The target was acylphosphatase: MMQCLHAFVSGRVQGVWFRQSTVETAVAHGLNGWVRNLDDGRVELMAKGNEHGLLQLEAWLSIGPKLATVAEVKSERLENTEEFDGFVII

The starting binder was a nanobody: EVQLVESGGGLVQPGRSLTLSCAASGFTVSDNEMGWYRQAPGKQRELVAAIEGSNANEADSVKGRFTISRDNAKNSIYLQMNSLRPEDTALYYCAADYTDPVYRVYWGQGTQVTVSS

Computed backbone of the complex, before any changes:
């Protein structure tokens, strides 16, 4: 069964190409889902795929793109039956 | 049709300034995140600045010297490059994210900046 990763990323993570870099990373690991900016300055994402892909994305989120400064990644695994078409910014 | 057209590159001496411009069509720059990348010969393309809404950020390697800005009326972004150094020599690209109907990063053709005596 595929799992879902639901994560919130804090720090200097908006206006630093974070969402675009998340899409690139997620697609490279075969993941579907979405990423968005929140009004409180965080980035939120949902990713669905196999365990290896999710672990790779989660590890990358702690680093982010070069312009970003990641302070915290708060994440959890969910069993989500929703289907996603590709990995998109919402 | 999405188009990004860079201009303002050239040959300059170290210590001088240039302003790069990127005119966008087919989408609204204020509604999207945009960035400046550069690629020096034999190196990977690197992000040097990004802007989204009121958040403008520059890479540590150019912070204090380069500033990204946006002019919504002209549907354009800019890169003000001060105190140019030979290591800033590169092809500079404007980039934008946009979805219609598929998410893509769009690139301009690039504008060459050469810093040399």
């Amino acid at each position: 069964m595929m799992q879902c990763l639901h994560a919130f990323v804090s720090g200097r993570v908006q206006g630093v190409w974070f969402r675009q870099s998340t899409v690139e990373t997620a697609v490279a690991h075969g993941l579907n889902g979405w990423v968005r900016n929140l009004d409180d300055g965080r980035v939120e994402l949902m990713a669905k795929g196999n365990e290896h892909g999710l672990l790779q994305l989660e590890a990358w989120l702690s680093i982010g793109p070069k312009l970003a400064t990641v302070a915290e990644v708060k994440s959890e695994r969910l069993e989500n039956t929703e289907e996603f078409d590709g990995f998109v910014i919402i | 049709e999405v188009q990004l057209v860079e201009s303002g590159g050239g040959l300059v001496q170290p210590g001088r300034s240039l302003t790069l411009s990127c005119a966008a069509s087919g989408f609204t720059v204020s509604d999207n995140e945009m960035g400046w990348y550069r690629q020096a010969p034999g190196k990977q393309r690197e992000l040097v600045a990004a802007i989204e809404g009121s958040n403008a950020n520059e890479a540590d390697s150019v912070k204090g010297r380069f500033t990204i800005s946006r002019d919504n009326a002209k549907n354009s972004i800019y890169l003000q490059m001060n105190s140019l150094r030979p290591e800033d020599t590169a092809l500079y690209y404007c980039a934008a994210d946009y979805t219609d109907p598929v998410y893509r990063v769009y690139w301009g053709q690039g504008t060459q900046v050469t810093v040399s005596s």

The site centered on target residues Gly15, Val16 and Trp17 in a loop, and Arg19 and Gln20 in the adjoining helix. Binder residues Glu33, Tyr37, Leu47, Ala95 and Val105 surrounded Trp17, while Ala50 lay against Val16. Numbering is sequential along each chain, not by an antibody scheme. All structures and outcomes here were computed, with no affinity measurements behind them.

The first variant changed glutamate 33 to tryptophan in CDR1. The glutamate had rested on target Gly15 and Trp17, hydrogen-bonded to Gln20 and the backbone of Val16 and Trp17, and formed a salt bridge with Arg19. The predicted effect was a large impairment. No reliable complex emerged, probably because a bulky, neutral ring could not replace the carboxylate.

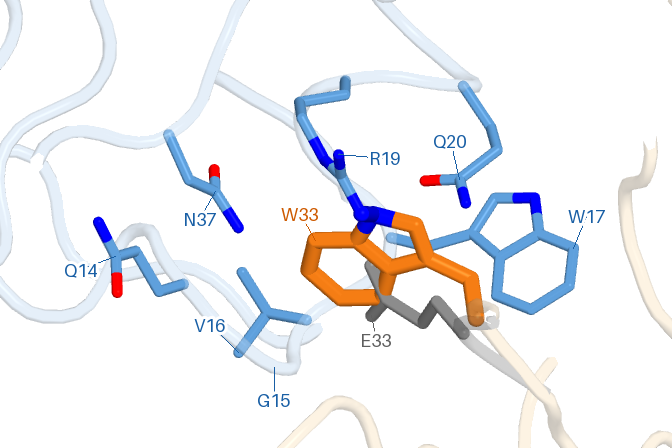
Glutamate 33 (gray) to tryptophan (orange), with target residues in blue, including Trp17, Arg19 and Gln20. These views use one predicted model apiece and draw its polar contacts as dashes; only those that persist from model to model count as bonds in the text.

The next variant combined glutamate 52 to tryptophan in CDR2 with alanine 95 to tryptophan in CDR3. Glu52 had paired with target Arg19 and hydrogen-bonded to Asn37 and the Gly15 backbone; Ala95 had touched Trp17. The variant was predicted to bind less favorably than the incumbent, still the starting design. Its placement was uncertain, and either lost charge or added bulk could have been responsible.

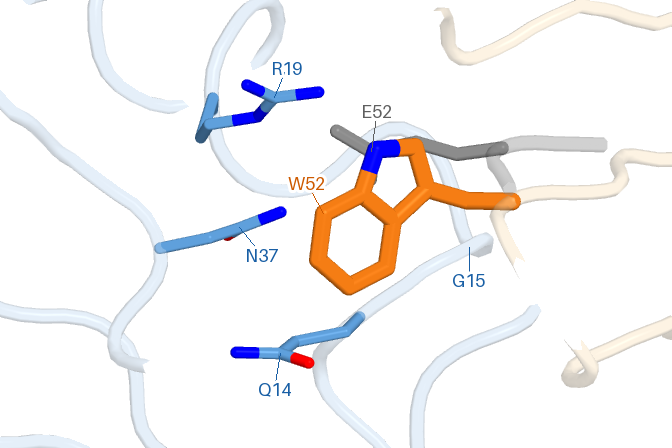
Glutamate 52 to tryptophan, beside target Gly15, Arg19 and Asn37.

Isoleucine 51 to tyrosine altered a CDR2 residue that only grazed target Gly15. The substitution was predicted to weaken binding greatly. No dependable pose was found. So marginal a contact did not explain the loss, though the larger ring may have disturbed the binder's own packing.

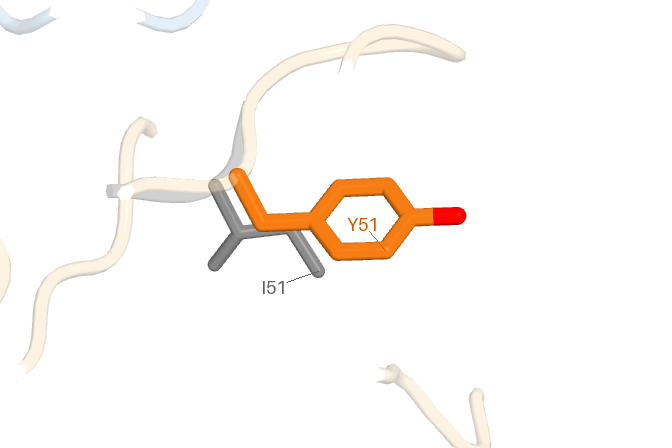
Isoleucine 51 to tyrosine, with no target residue near enough to draw.

Glycine 35 to leucine in CDR1 came with glutamate 52 to aspartate. Gly35 had scarcely reached target Trp17, while Glu52 engaged Gly15, Arg19 and Asn37. The computed verdict was an impaired binder. The complex was poorly defined; leucine may have crowded Trp17, but this variant could not separate the substitutions.

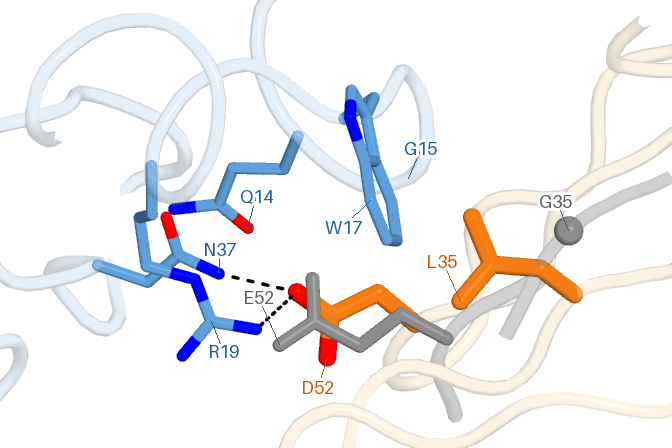
Glutamate 52 to aspartate and glycine 35 to leucine, with target Trp17, Arg19 and Asn37.

Threonine 99 to isoleucine changed a CDR3 residue with no lasting target contact. The prediction was an improvement, and the variant became the incumbent. Ile99 made no stable contact either. Elsewhere, binder Asp97 settled against target Trp17 and binder Val105 against Gln20, while Gln20 lost its hydrogen bonds to binder Glu33 and Asp97, and binder Tyr103 left target Ile89. The benefit was presumably indirect, through a rearranged CDR3.

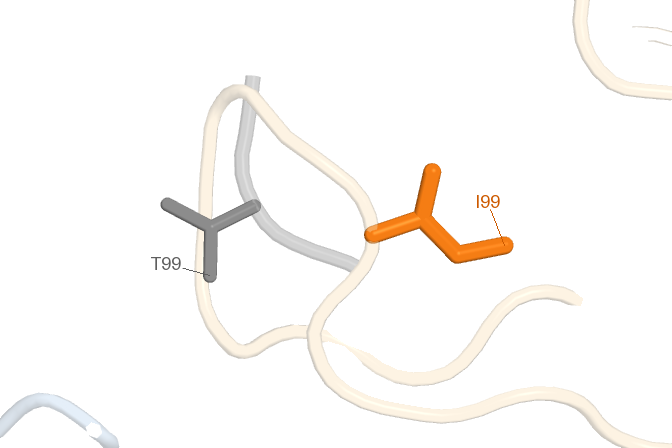
Threonine 99 to isoleucine, with no target residue within drawing range.

Asparagine 55 to isoleucine replaced a CDR2 residue that brushed target Gln14 and Gly15. The variant was expected to bind less favorably than the incumbent. Ile55 packed against both residues, so the contacts alone did not explain the decline; a hydrocarbon may have suited this polar edge poorly.

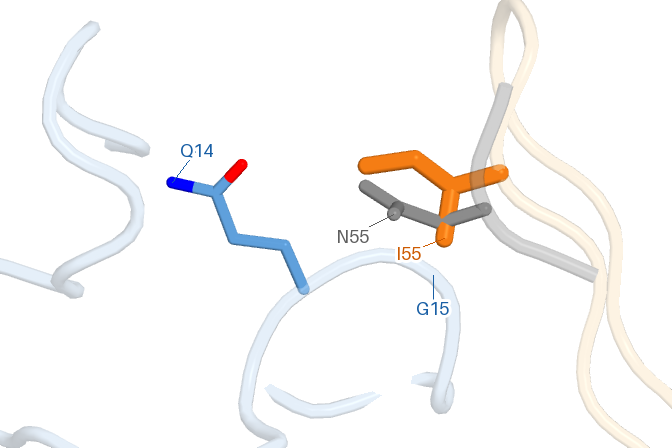
Asparagine 55 to isoleucine, beside target Gln14 and Gly15.

Proline 101 to glycine altered another CDR3 residue lacking a steady target partner. The substitution weakened predicted binding. Gly101 also found no partner, although binder Tyr103 regained target Ile89. Added loop flexibility may have been costly in this setting.

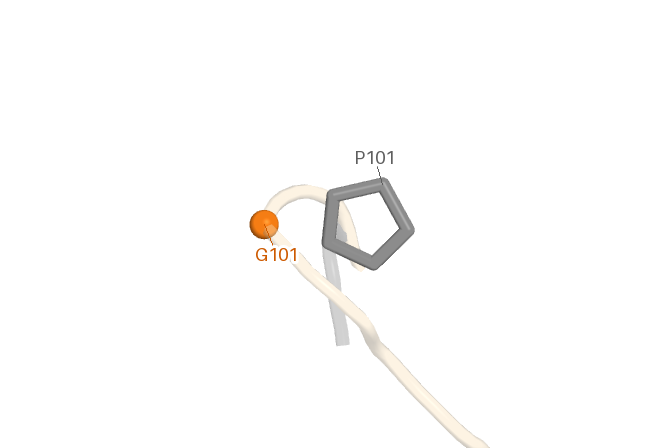
Proline 101 to glycine, with no target residue close enough to show.

Glutamate 33 to leucine replaced the side chain that still engaged the target's Gly15 to Trp17 loop and Arg19. The computed verdict was a severely impaired binder. No credible pose remained. Leucine is close to glutamate in size, which suggested that losing the carboxylate mattered even without tryptophan's bulk.

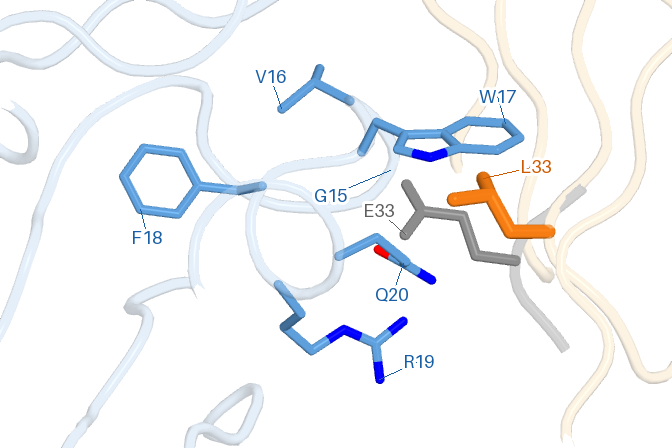
Glutamate 33 to leucine, with target Val16, Trp17 and Arg19.

Glutamate 33 to threonine was paired with valine 105 to isoleucine in CDR3. Glu33 had held the target loop and Arg19, and Val105 had lain against Trp17 and Gln20. A large impairment was predicted. The binder could not be placed reliably. Threonine, short and uncharged, fitted the earlier pattern at position 33, although Ile105 may have contributed.

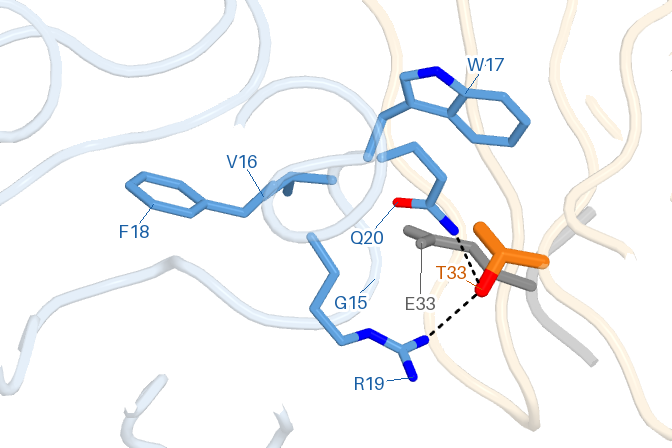
Glutamate 33 to threonine, with target Val16, Trp17 and Arg19.

Asparagine 57 to leucine in CDR2 accompanied valine 105 to threonine. Asn57 had hydrogen-bonded to the target's Gly15 backbone and touched Val16; Val105 had met Trp17 and Gln20. This variant was predicted to bind far less favorably than the incumbent. Its geometry was unresolved. Leucine's side chain cannot hydrogen-bond and threonine is more polar than valine, so either could have hurt.

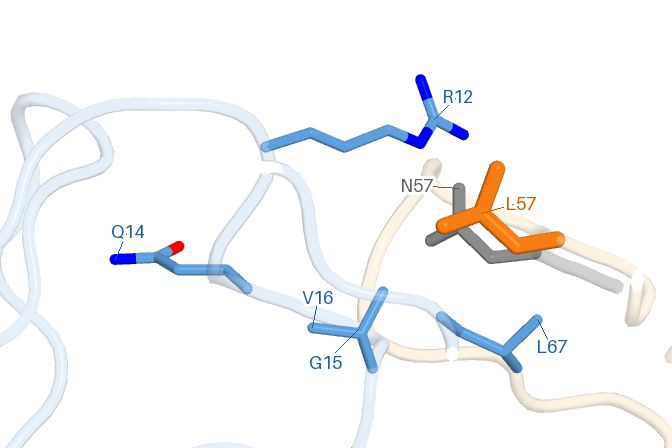
Asparagine 57 to leucine, near target Arg12, Gly15 and Val16.

Aspartate 97 to serine and tyrosine 103 to glycine were made together in CDR3. Asp97 had leaned on target Trp17 and Gln20, and Tyr103 on Val88. The pair strengthened predicted binding and was carried forward. Ser97 kept the packing and hydrogen-bonded to Gln20, as did the Gly103 backbone. Binder Asn57 gained a hydrogen bond to target Arg12, while binder Glu52 lost its bond to Gly15. Smaller residues may have let the loop fit around Gln20, though neither could be credited alone.

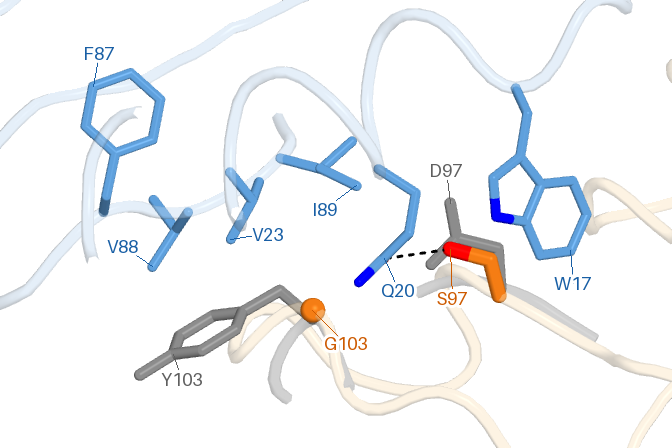
Aspartate 97 to serine and tyrosine 103 to glycine, with target Trp17, Gln20 and Val88.

Glycine 103 to arginine replaced the residue whose backbone now bonded to target Gln20. The computed verdict was a roughly equivalent binder, and glycine stayed. Arg103 lay against target Val88 instead, and binder Tyr98 lost a contact with target Arg19. The backbone bond thus seemed dispensable, or offset by the new packing.

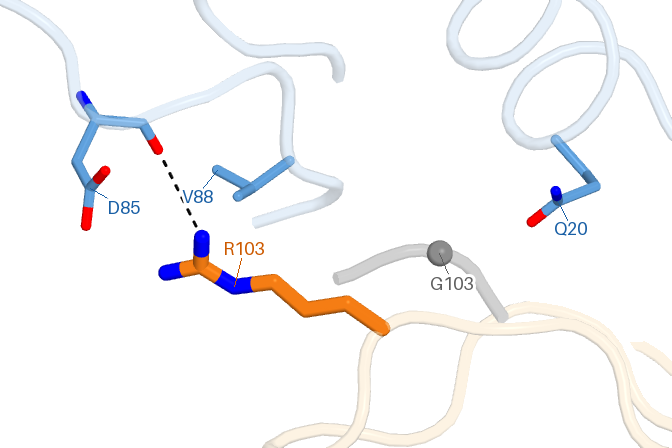
Glycine 103 to arginine, with target Gln20, Asp85 and Val88.

Glutamate 52 to aspartate was then made alone, shortening the side chain that paired with target Arg19 and hydrogen-bonded to Asn37. An improvement was predicted, and the variant became the incumbent. Asp52 kept both interactions, although binder Asn57 lost its bond to target Arg12 and binder Tyr98 left Arg19. The shorter acid may have held the same partners with less flexibility to surrender. This also cast suspicion on Leu35 in the earlier pair, albeit in a different background.

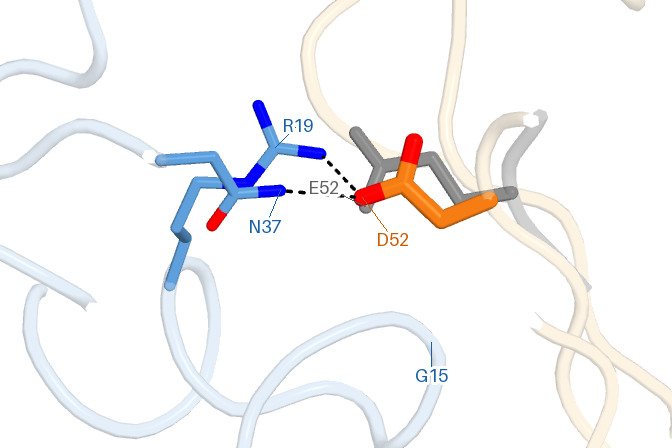
Glutamate 52 to aspartate, beside target Gly15, Arg19 and Asn37.

Asparagine 55 to isoleucine was next combined with valine 105 to threonine. Asn55 had rested on target Gln14, and Val105 on Trp17 and Gln20. The variant's computed binding was less favorable than the incumbent's. Ile55 retained Gln14, Thr105 exchanged its packing for a hydrogen bond to target Glu24, and binder Ala50 left Val16. Lost packing was a plausible cause, but Ile55 had already been unfavorable alone.

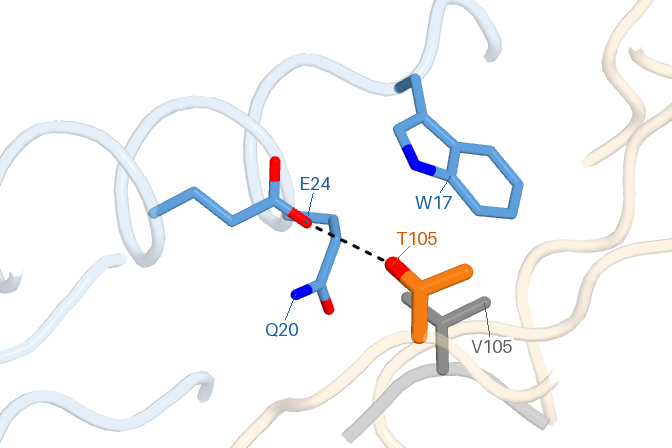
Valine 105 to threonine, with target Trp17, Gln20 and Glu24.

Serine 97 to proline was also tried with valine 105 to threonine. Both old residues had contacted target Trp17 and Gln20, with Ser97 hydrogen-bonding to the latter. The pair greatly weakened predicted binding. Pro97 kept only the packing, while Thr105 traded its own for hydrogen bonds to target Gln20 and Glu24. Binder Asn55 and Asn57 slipped off target Gln14 and Arg12, respectively. The new bonds apparently could not compensate for a less covered Trp17, a proline-constrained backbone, or both.

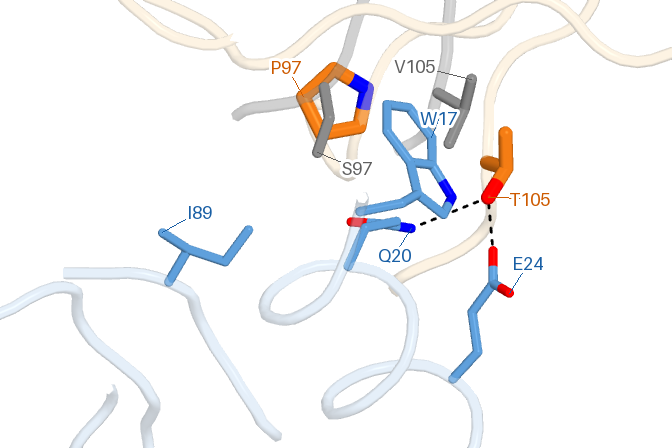
Serine 97 to proline and valine 105 to threonine, with target Trp17, Gln20 and Glu24.

Proline 101 to glycine recurred, with the proline now lying on target Val88 and sharing a backbone hydrogen bond with Ile89. The prediction was essentially a wash, and the incumbent stood. Gly101 only skimmed those residues, so the contacts did not explain the tolerance. Proline's value appeared to depend on the surrounding sequence.

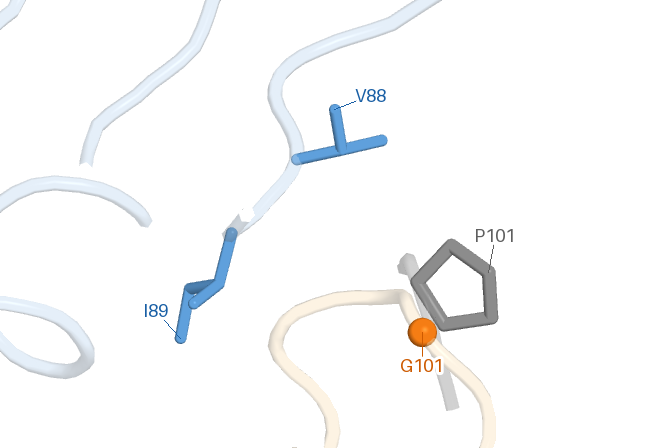
Proline 101 to glycine, beside target Val88 and Ile89.

The best design carried Asp52, Ser97, Ile99 and Gly103. It had a confidently modelled interface and was predicted to bind far better than the start. Its sequence was: EVQLVESGGGLVQPGRSLTLSCAASGFTVSDNEMGWYRQAPGKQRELVAAIDGSNANEADSVKGRFTISRDNAKNSIYLQMNSLRPEDTALYYCAASYIDPVGRVYWGQGTQVTVSS

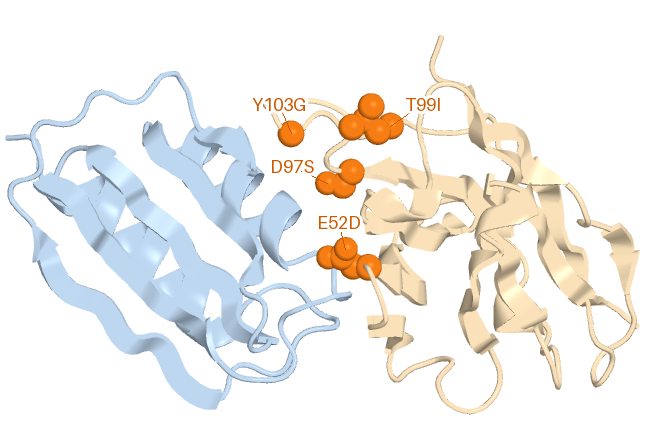
The final complex, with the target pale blue, the binder pale orange and the substituted side chains as orange spheres.

The predictions favored a binder that enclosed target Trp17 and offered acids to Arg19. Glutamate was preferred at binder position 33, where it also reached the target loop's backbone, and the shorter aspartate at 52, where it also met Asn37. Around Trp17, the best design kept nonpolar Leu47, Ala95 and Val105, with a hydrogen bond from Tyr37. Binder Ala50 and Asn57 covered target Val16. In CDR3, the favored combination placed a small, polar Ser97 at target Gln20, isoleucine at 99, and glycine or arginine at 103; in the final model, binder Tyr98 and Pro101 lay along target Val88 to Ile90.

The predictions disfavored uncharged replacements at binder position 33, tyrosine at 51 and isoleucine at 55. On the weaker evidence of paired substitutions, they also disfavored bulk at 35, 52 or 95, leucine at 57, proline at 97, and trading the packing of Val105 for additional hydrogen bonds.